# A nanobody against a DUF6884 domain-containing protein

The starting design was a nanobody (VHH) modelled against a DUF6884 domain-containing protein from Bacillales.

Target sequence: MKIALISCTKKKRSYPCAAKEMYESSSLFTKAVAFVEKKGYDDWFILSAKYGLLPKDMVIDPYDVTLNQMKAPEIIAWSEKVFQQLKAIHPTEVDFFAGKKYRHYLIPMLESQGIRCRVPLQGMKIGEQLEFYNKALNEIHS

Starting binder: QVQLVESGGGLVQAEGSLRLSCLVSGDTFGVLMMGWYRQAPGKQREFVARILSSGKLQYADSVRGRFTISKDNSKKTLYLQMGSLQPEDTAVYYCRLVAFGEYWGQGTQVTVSS

The predicted pose of the binder on its target:
């Protein structure tokens, strides 16, 4: 099973909605979702600072927790929670569309279990990532 | 807080069919995956079939083409339709649900006679 993980964003809706809708005010999030849904992934999930591994259709309340506000021990604890959730669904390959704090501790944990991890946009700044998605989505449509 | 109750097991002759049911009760918020596993006496529990949160279906090679997993959200029930049953399919069948925690049913016995 090959899956994609997309990190949540600071910008959230002000009312309860499906997780995939909660972050739609972010262009980076919406383009990542569009790209991932046109690729051949078996499934995709949101990396949520509050909920951990979050299914896209789950209805959630808006929340104010971010990994940016956490110290390393808290980020490690969060990463261990997500790691256990991922182990339970047994992916073989995981592609990250997520910031460094969401993946830094998590990737070594997954790789220790023989799970192949990739960061397709590694090293790209936000503008470069948006350009990558725009180009890729235009090529898919043609 | 999730409870899983399997039913529909029993004794069946080879080449026969059975339909297993798993009634899901409690808070099913955040379901990542639902599936079926089985354990024959003296063997490790093994994967049979699952439904991903995307709705995609996956099967173990040993059951592909013979078994069909499905769910009915209105009845909160997961199903396993088992066809062309063989003696090696004899096992206790377990329902599994993965969400914020991992949940197992107590299992239902399936016995296939030759």
């Amino acid at each position: 099973m090959k899956i994609a993980l997309i990190s949540c964003t600071k910008k959230k809706r002000s009312y309860p909605c499906a997780a995939k809708e909660m972050y739609e005010s972010s262009s980076l999030f919406t383009k990542a979702v569009a790209f991932v849904e046109k690729k051949g992934y078996d499934d995709w999930f949101i990396l949520s600072a509050k909920y951990g591994l979050l299914p896209k259709d789950m209805v959630i309340d808006p929340y104010d927790v971010t990994l940016n506000q956490m110290k390393a021990p808290e980020i490690i604890a969060w990463s261990e929670k997500v790691f256990q959730q991922l182990k339970a669904i047994h992916p073989t390959e995981v592609d990250f569309f997520a910031g460094k704090k969401y993946r830094h501790y998590l990737i070594p944990m997954l790789e220790s279990q023989g799970i192949r991890c990739r960061v397709p946009l590694q090293g790209m700044k936000i503008g470069e990532q948006l350009e990558f998605y725009n180009k890729a989505l235009n090529e898919i449509h043609s | 807080q999730v409870q899983l109750v399997e039913s529909g097991g029993g004794l069946v002759q080879a080449e026969g069919s059975l339909r297993l049911s798993c009634l899901v009760s409690g808070d099913t918020f955040g379901v990542l995956m639902m599936g079926w596993y089985r354990q024959a006496p003296g063997k490790q529990r093994e994967f049979v079939a699952r439904i991903l949160s995307s709705g995609k279906l996956q099967y173990a090679d040993s059951v592909r083409g013979r078994f069909t997993i499905s769910k009915d959200n209105s009845k909160k029930t997961l199903y396993l339709q088992m066809g062309s049953l063989q003696p090696e399919d004899t096992a206790v069948y377990y329902c599994r649900l993965v969400a914020f925690g991992e949940y197992w049913g107590q299992g239902t016995q399936v016995t296939v006679s030759s």

Numbering runs sequentially along each chain and follows no antibody scheme. All structures and outcomes here were computed, not measured.

In CDR1, the binder's F29 rested on target M58, and L32 on target F45, L53 and P55. CDR2 lay along the target's acidic D42 and D43: L52 packed against both and against target M1, S53 and S54 supplied hydrogen bonds, and binder K56 formed a salt bridge with D42. The binder's R50 and R96 hydrogen-bonded to the backbone of target I89 and A88, respectively. In CDR3, V98 packed on those same helical residues, and F100 met target Y51.

Each trial was made from, and compared with, the best design so far, called the parent.

## Trial 1: G30->E + R96->N

Together, G30->E + R96->N were predicted to weaken binding greatly. G30 had grazed target P55 and M58, and R96 had bonded to the backbone of target A88. The variant could not be placed reliably. Glutamate may crowd a nonpolar surface and asparagine may lack reach, but their effects were not separated.

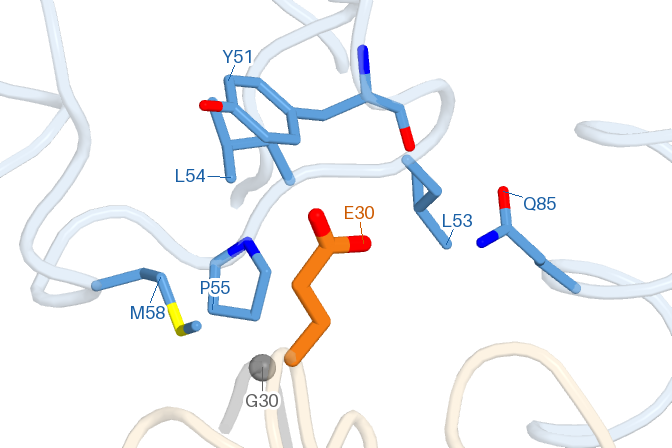
G30->E near target P55 and M58, with the old side chain gray, the new one orange and target residues blue. In every panel, a dashed line is a polar contact in that particular model; the text counts only contacts that most of the models share.

## Trial 2: S53->T

Predicted binding improved with S53->T, which was carried forward. Threonine kept serine's backbone and side-chain hydrogen bonds to target D43 and added one to target K56. Its methyl group may have oriented the hydroxyl favorably in this parent.

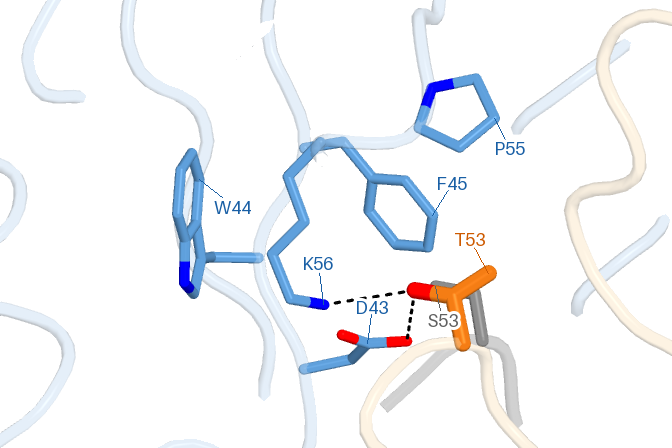
S53->T beside target D43, F45 and K56.

## Trial 3: L32->H + A99->S

The pair L32->H + A99->S scored far below the parent. L32 had nestled against target F45, L53, P55 and I89, while A99 had no consistent contact. No dependable pose emerged. Disturbing the hydrophobic contact was a plausible cause, though this trial could not isolate it.

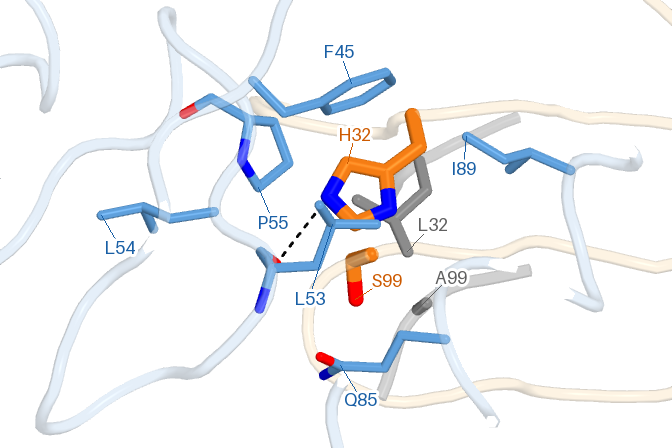
L32->H + A99->S, shown with target F45, L53, P55 and I89.

## Trial 4: Q58->G

Q58->G was predicted to weaken binding. Binder Q58 had only brushed target M1 and D42, and glycine made no lasting contact. Elsewhere, T53 lost its hydrogen bonds to target D43 and L52 left target D42, while M33, F47 and L52 gained packing on target A88, H90 and I89, respectively. Glycine may have loosened CDR2 and let the binder shift.

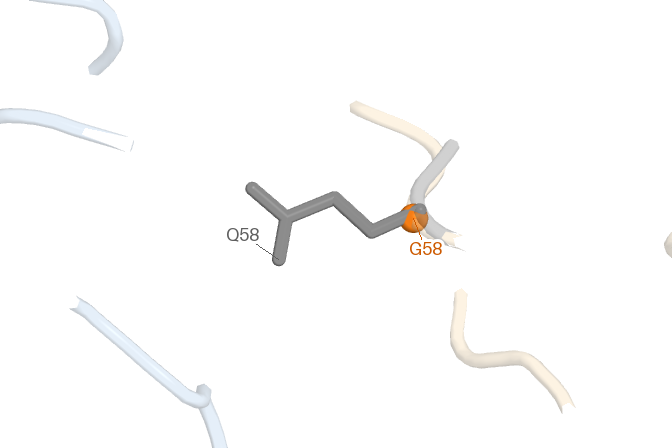
Q58->G, with the old binder overlaid on the new pose and no target residue near enough to draw.

## Trial 5: L52->G

With L52->G, predicted binding was reduced. Leucine had covered target M1, D42 and D43, whereas glycine scarcely reached D43. Binder S54 and K56 found new hydrogen bonds, but S54 lost its bond to the backbone of target D42, as did R50 to that of target I89. The new bonds apparently could not offset the lost contacts.

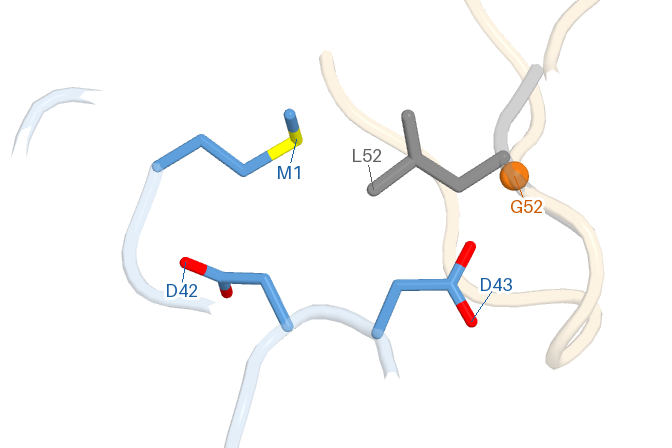
L52->G beside target M1, D42 and D43.

## Trial 6: L32->H

Alone, L32->H was predicted to weaken binding sharply. Leucine's fit against target F45, L53, P55 and I89 gave way to an uncertain pose. Burying a polar ring is costly unless it finds a hydrogen-bond partner, which histidine perhaps could not do in this parent.

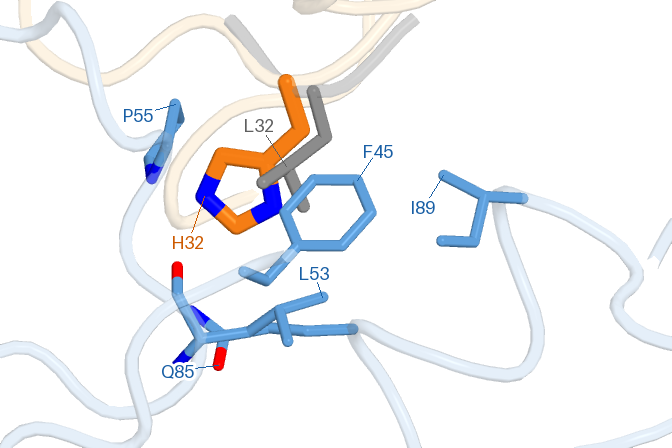
L32->H among target F45, L53, P55 and I89.

## Trial 7: R96->A

R96->A scored far below the parent. Alanine's side chain cannot donate the hydrogen bond that arginine gave to the backbone of target A88, and the model found no convincing placement. Together with trial 1, this suggested a need for a long donor here.

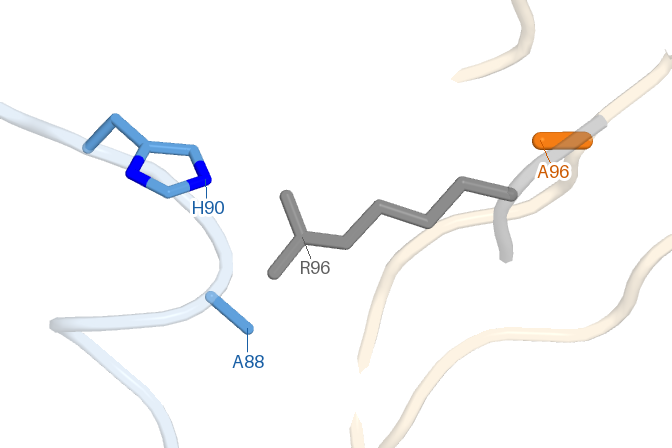
R96->A near target A88 and H90.

## Trial 8: L32->H + L57->T

Predicted binding was greatly reduced by L32->H + L57->T. L57 had made no regular contact, L32 had occupied the hydrophobic patch around target F45, and the pose again became unreliable. Histidine alone had done as much, so threonine evidently offered no rescue.

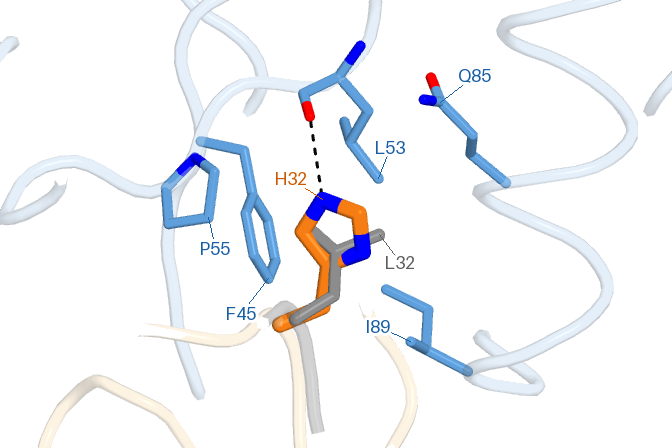
The L32->H substitution of this pair, with target F45, L53, P55 and I89.

## Trial 9: F29->Q + L32->H

F29->Q + L32->H was predicted to strengthen binding, and both substitutions entered the parent. F29 had packed on target M58, while glutamine only skimmed target M58 and V59. H32 lost leucine's contact with target I89 but kept those with target F45, L53 and P55, and hydrogen-bonded to the L53 backbone. Binder T53 and F100 gained packing on target F45 and P55, respectively.

Replacing phenylalanine had thus made histidine acceptable, perhaps by letting CDR1 settle where the ring's polarity was satisfied. F29->Q was never tested alone, so the gain belonged to the pair.

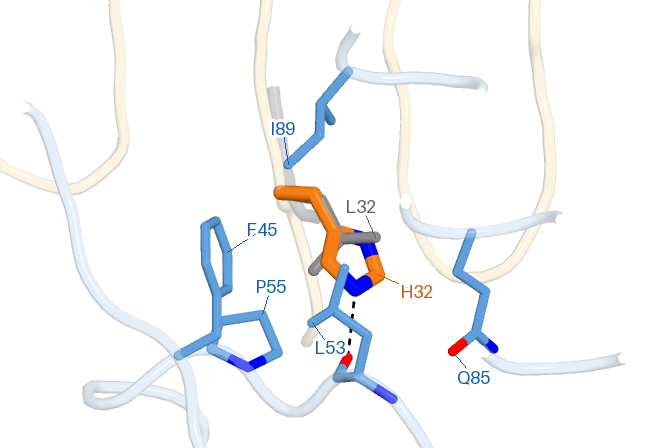
The L32->H substitution of this pair, beside target F45, L53 and P55.

## Trial 10: F100->I

F100->I left predicted binding greatly reduced. Phenylalanine had spanned target Y51, P55 and M58, and with isoleucine no trustworthy pose remained. Hydrophobicity alone seemed insufficient, as a short, branched side chain probably could not cover the same surface as a flat ring.

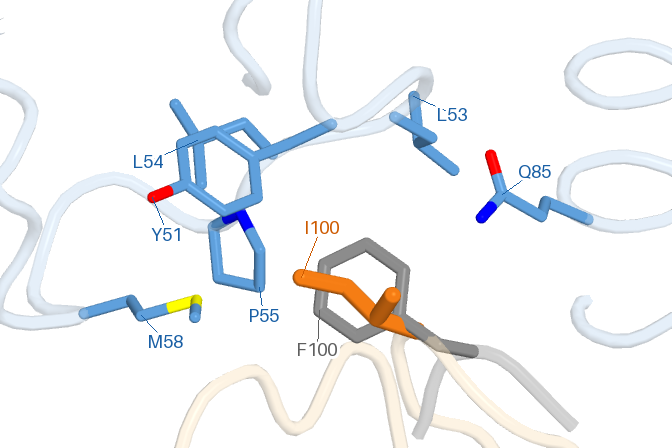
F100->I near target Y51, L54, P55 and M58.

## Trial 11: T53->S

After the reversion T53->S, predicted binding was essentially unchanged, and threonine stayed. Serine gave up the bond to target K56 and the packing on target F45 but still bonded to target D43. Threonine's earlier advantage therefore seemed to depend on the rest of the binder.

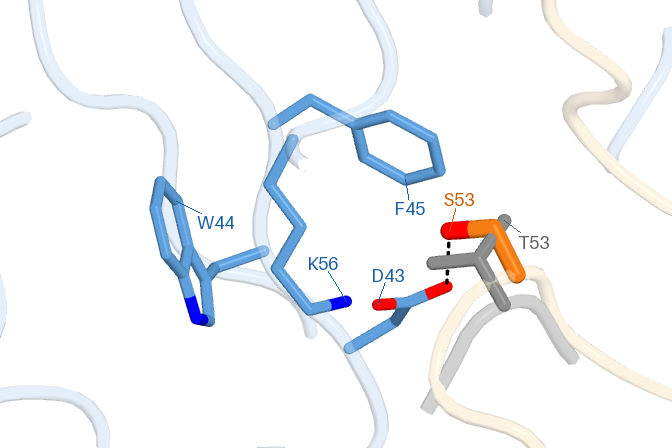
T53->S beside target D43, F45 and K56.

## Trial 12: T28->I

T28->I scored above the parent and was kept. Neither side chain touched the target consistently, so the contacts did not explain the gain.

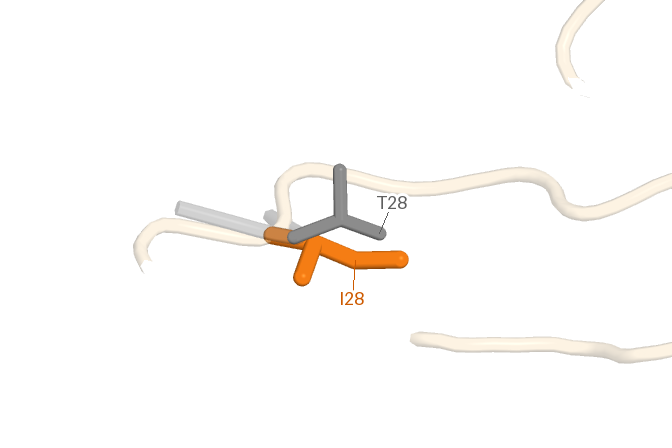
T28->I, with no target residue near enough to draw.

## Trial 13: L52->G

On the updated parent, L52->G was predicted to weaken binding severely. Without leucine against target M1, D42 and D43, the binder had no well-defined placement. Lost packing and added flexibility could both have contributed.

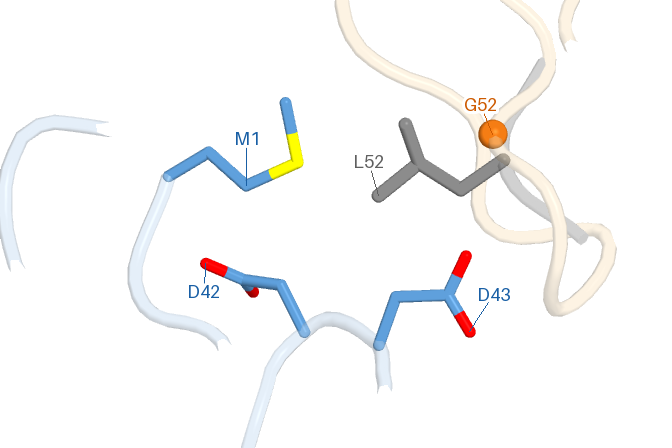
L52->G, overlaid on the earlier design's pose, with target M1, D42 and D43.

## Trial 14: Q29->S

Q29->S scored about level with the parent and was not retained. Both residues made only glancing contact with target M58. This suggested that glutamine's role had been to replace phenylalanine more than to supply an interaction of its own.

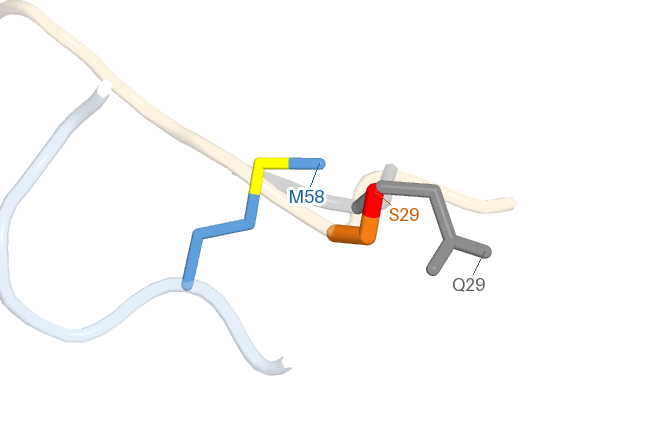
Q29->S near target M58.

## Trial 15: Q58->G

Repeated on this parent, Q58->G greatly reduced predicted binding, and the pose was left in doubt. Glutamine's faint contact with target M1 and D42 hardly explained so large an effect. As in trial 4, a structural role in CDR2 was plausible.

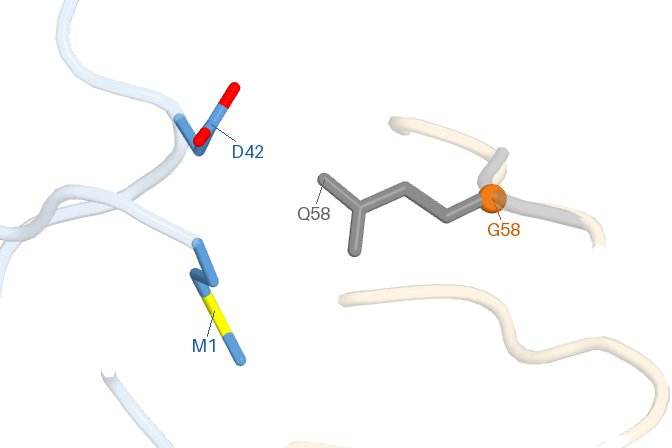
Q58->G, overlaid on the earlier design's pose, with target M1 and D42.

## Trial 16: M33->V

M33->V scored far below the parent. Methionine had packed on target I89, and the valine variant had no credible pose. Valine, shorter and branched near the backbone, may have been unable to reach the helix.

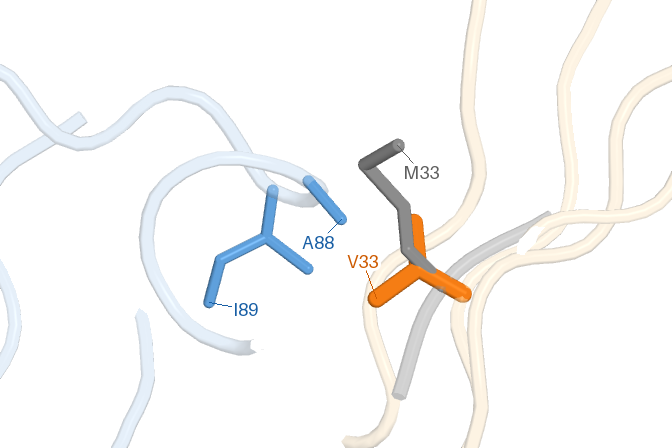
M33->V, overlaid on the earlier design's pose, with target A88 and I89.

## Trial 17: K56->Y

The binder substitution K56->Y was predicted to weaken binding substantially. Tyrosine packed on target M1 and D42 but could not keep lysine's salt bridge to D42. Farther away, T53 lost target F45, R96 its bond to target A88, and F100 target L54. The ring may have nudged the whole binder out of position.

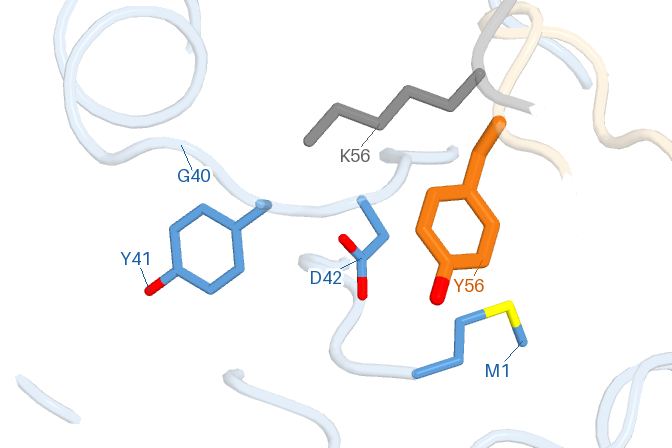
Binder K56->Y near target M1, Y41 and D42.

## Trial 18: L52->P

Predicted binding was about the same with L52->P, so leucine remained. Proline kept the packing on target M1 and D43, though not D42. Unlike glycine, it offers both a nonpolar surface and rigidity, which may explain the tolerance. Binder K56 also lost its salt bridge, suggesting that this loss alone did not account for trial 17.

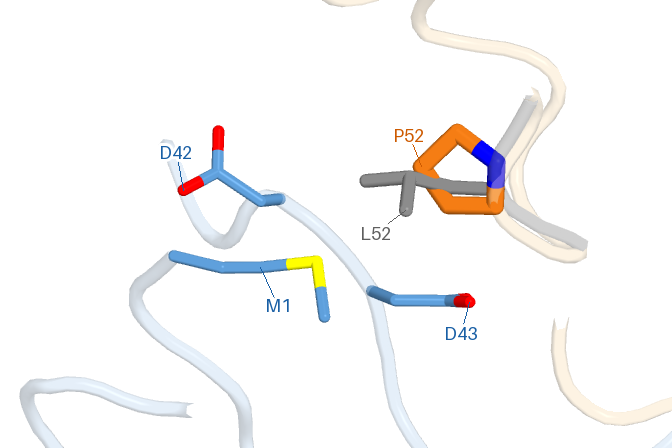
L52->P beside target M1, D42 and D43.

## The final design

The best design, from trial 12, carried T28->I + F29->Q + L32->H + S53->T. It scored far above the start, and its interface was predicted with confidence.

Final binder: QVQLVESGGGLVQAEGSLRLSCLVSGDIQGVHMMGWYRQAPGKQREFVARILTSGKLQYADSVRGRFTISKDNSKKTLYLQMGSLQPEDTAVYYCRLVAFGEYWGQGTQVTVSS

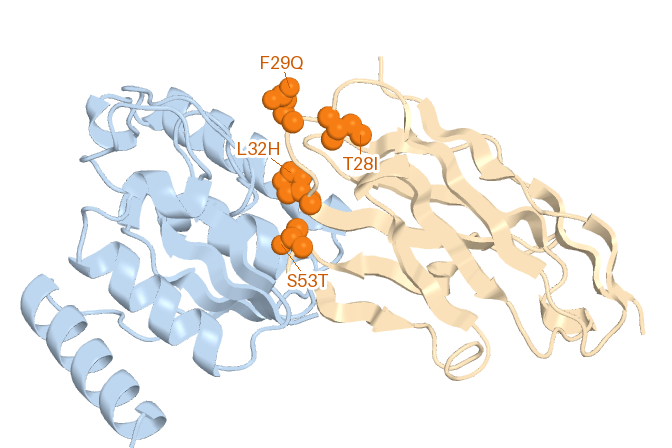
The final complex, with the target pale blue, the binder pale orange and the substituted side chains as orange spheres.

## What this target wants from a binder

On the target's nonpolar patch, the predictions favored aromatic F100 against Y51, L54, P55 and M58. They also favored binder H32 against target F45, L53 and P55, bonded to the L53 backbone, but only once binder F29 had been replaced. Glutamine or serine served at position 29, and isoleucine at 28 helped for unclear reasons.

Along target D42 and D43, the preferred binder had a small hydroxyl side chain at 53, leucine or proline at 52, and lysine at 56, with S54 adding hydrogen bonds. At target A88 and I89, the predictions favored the long side chains of R96 and M33, accompanied by the untested V98.

The binder changes to avoid, by these predictions, were glycine at 52 or 58, tyrosine at 56, shorter side chains at 33, 96 or 100, and histidine at 32 while F29 remained.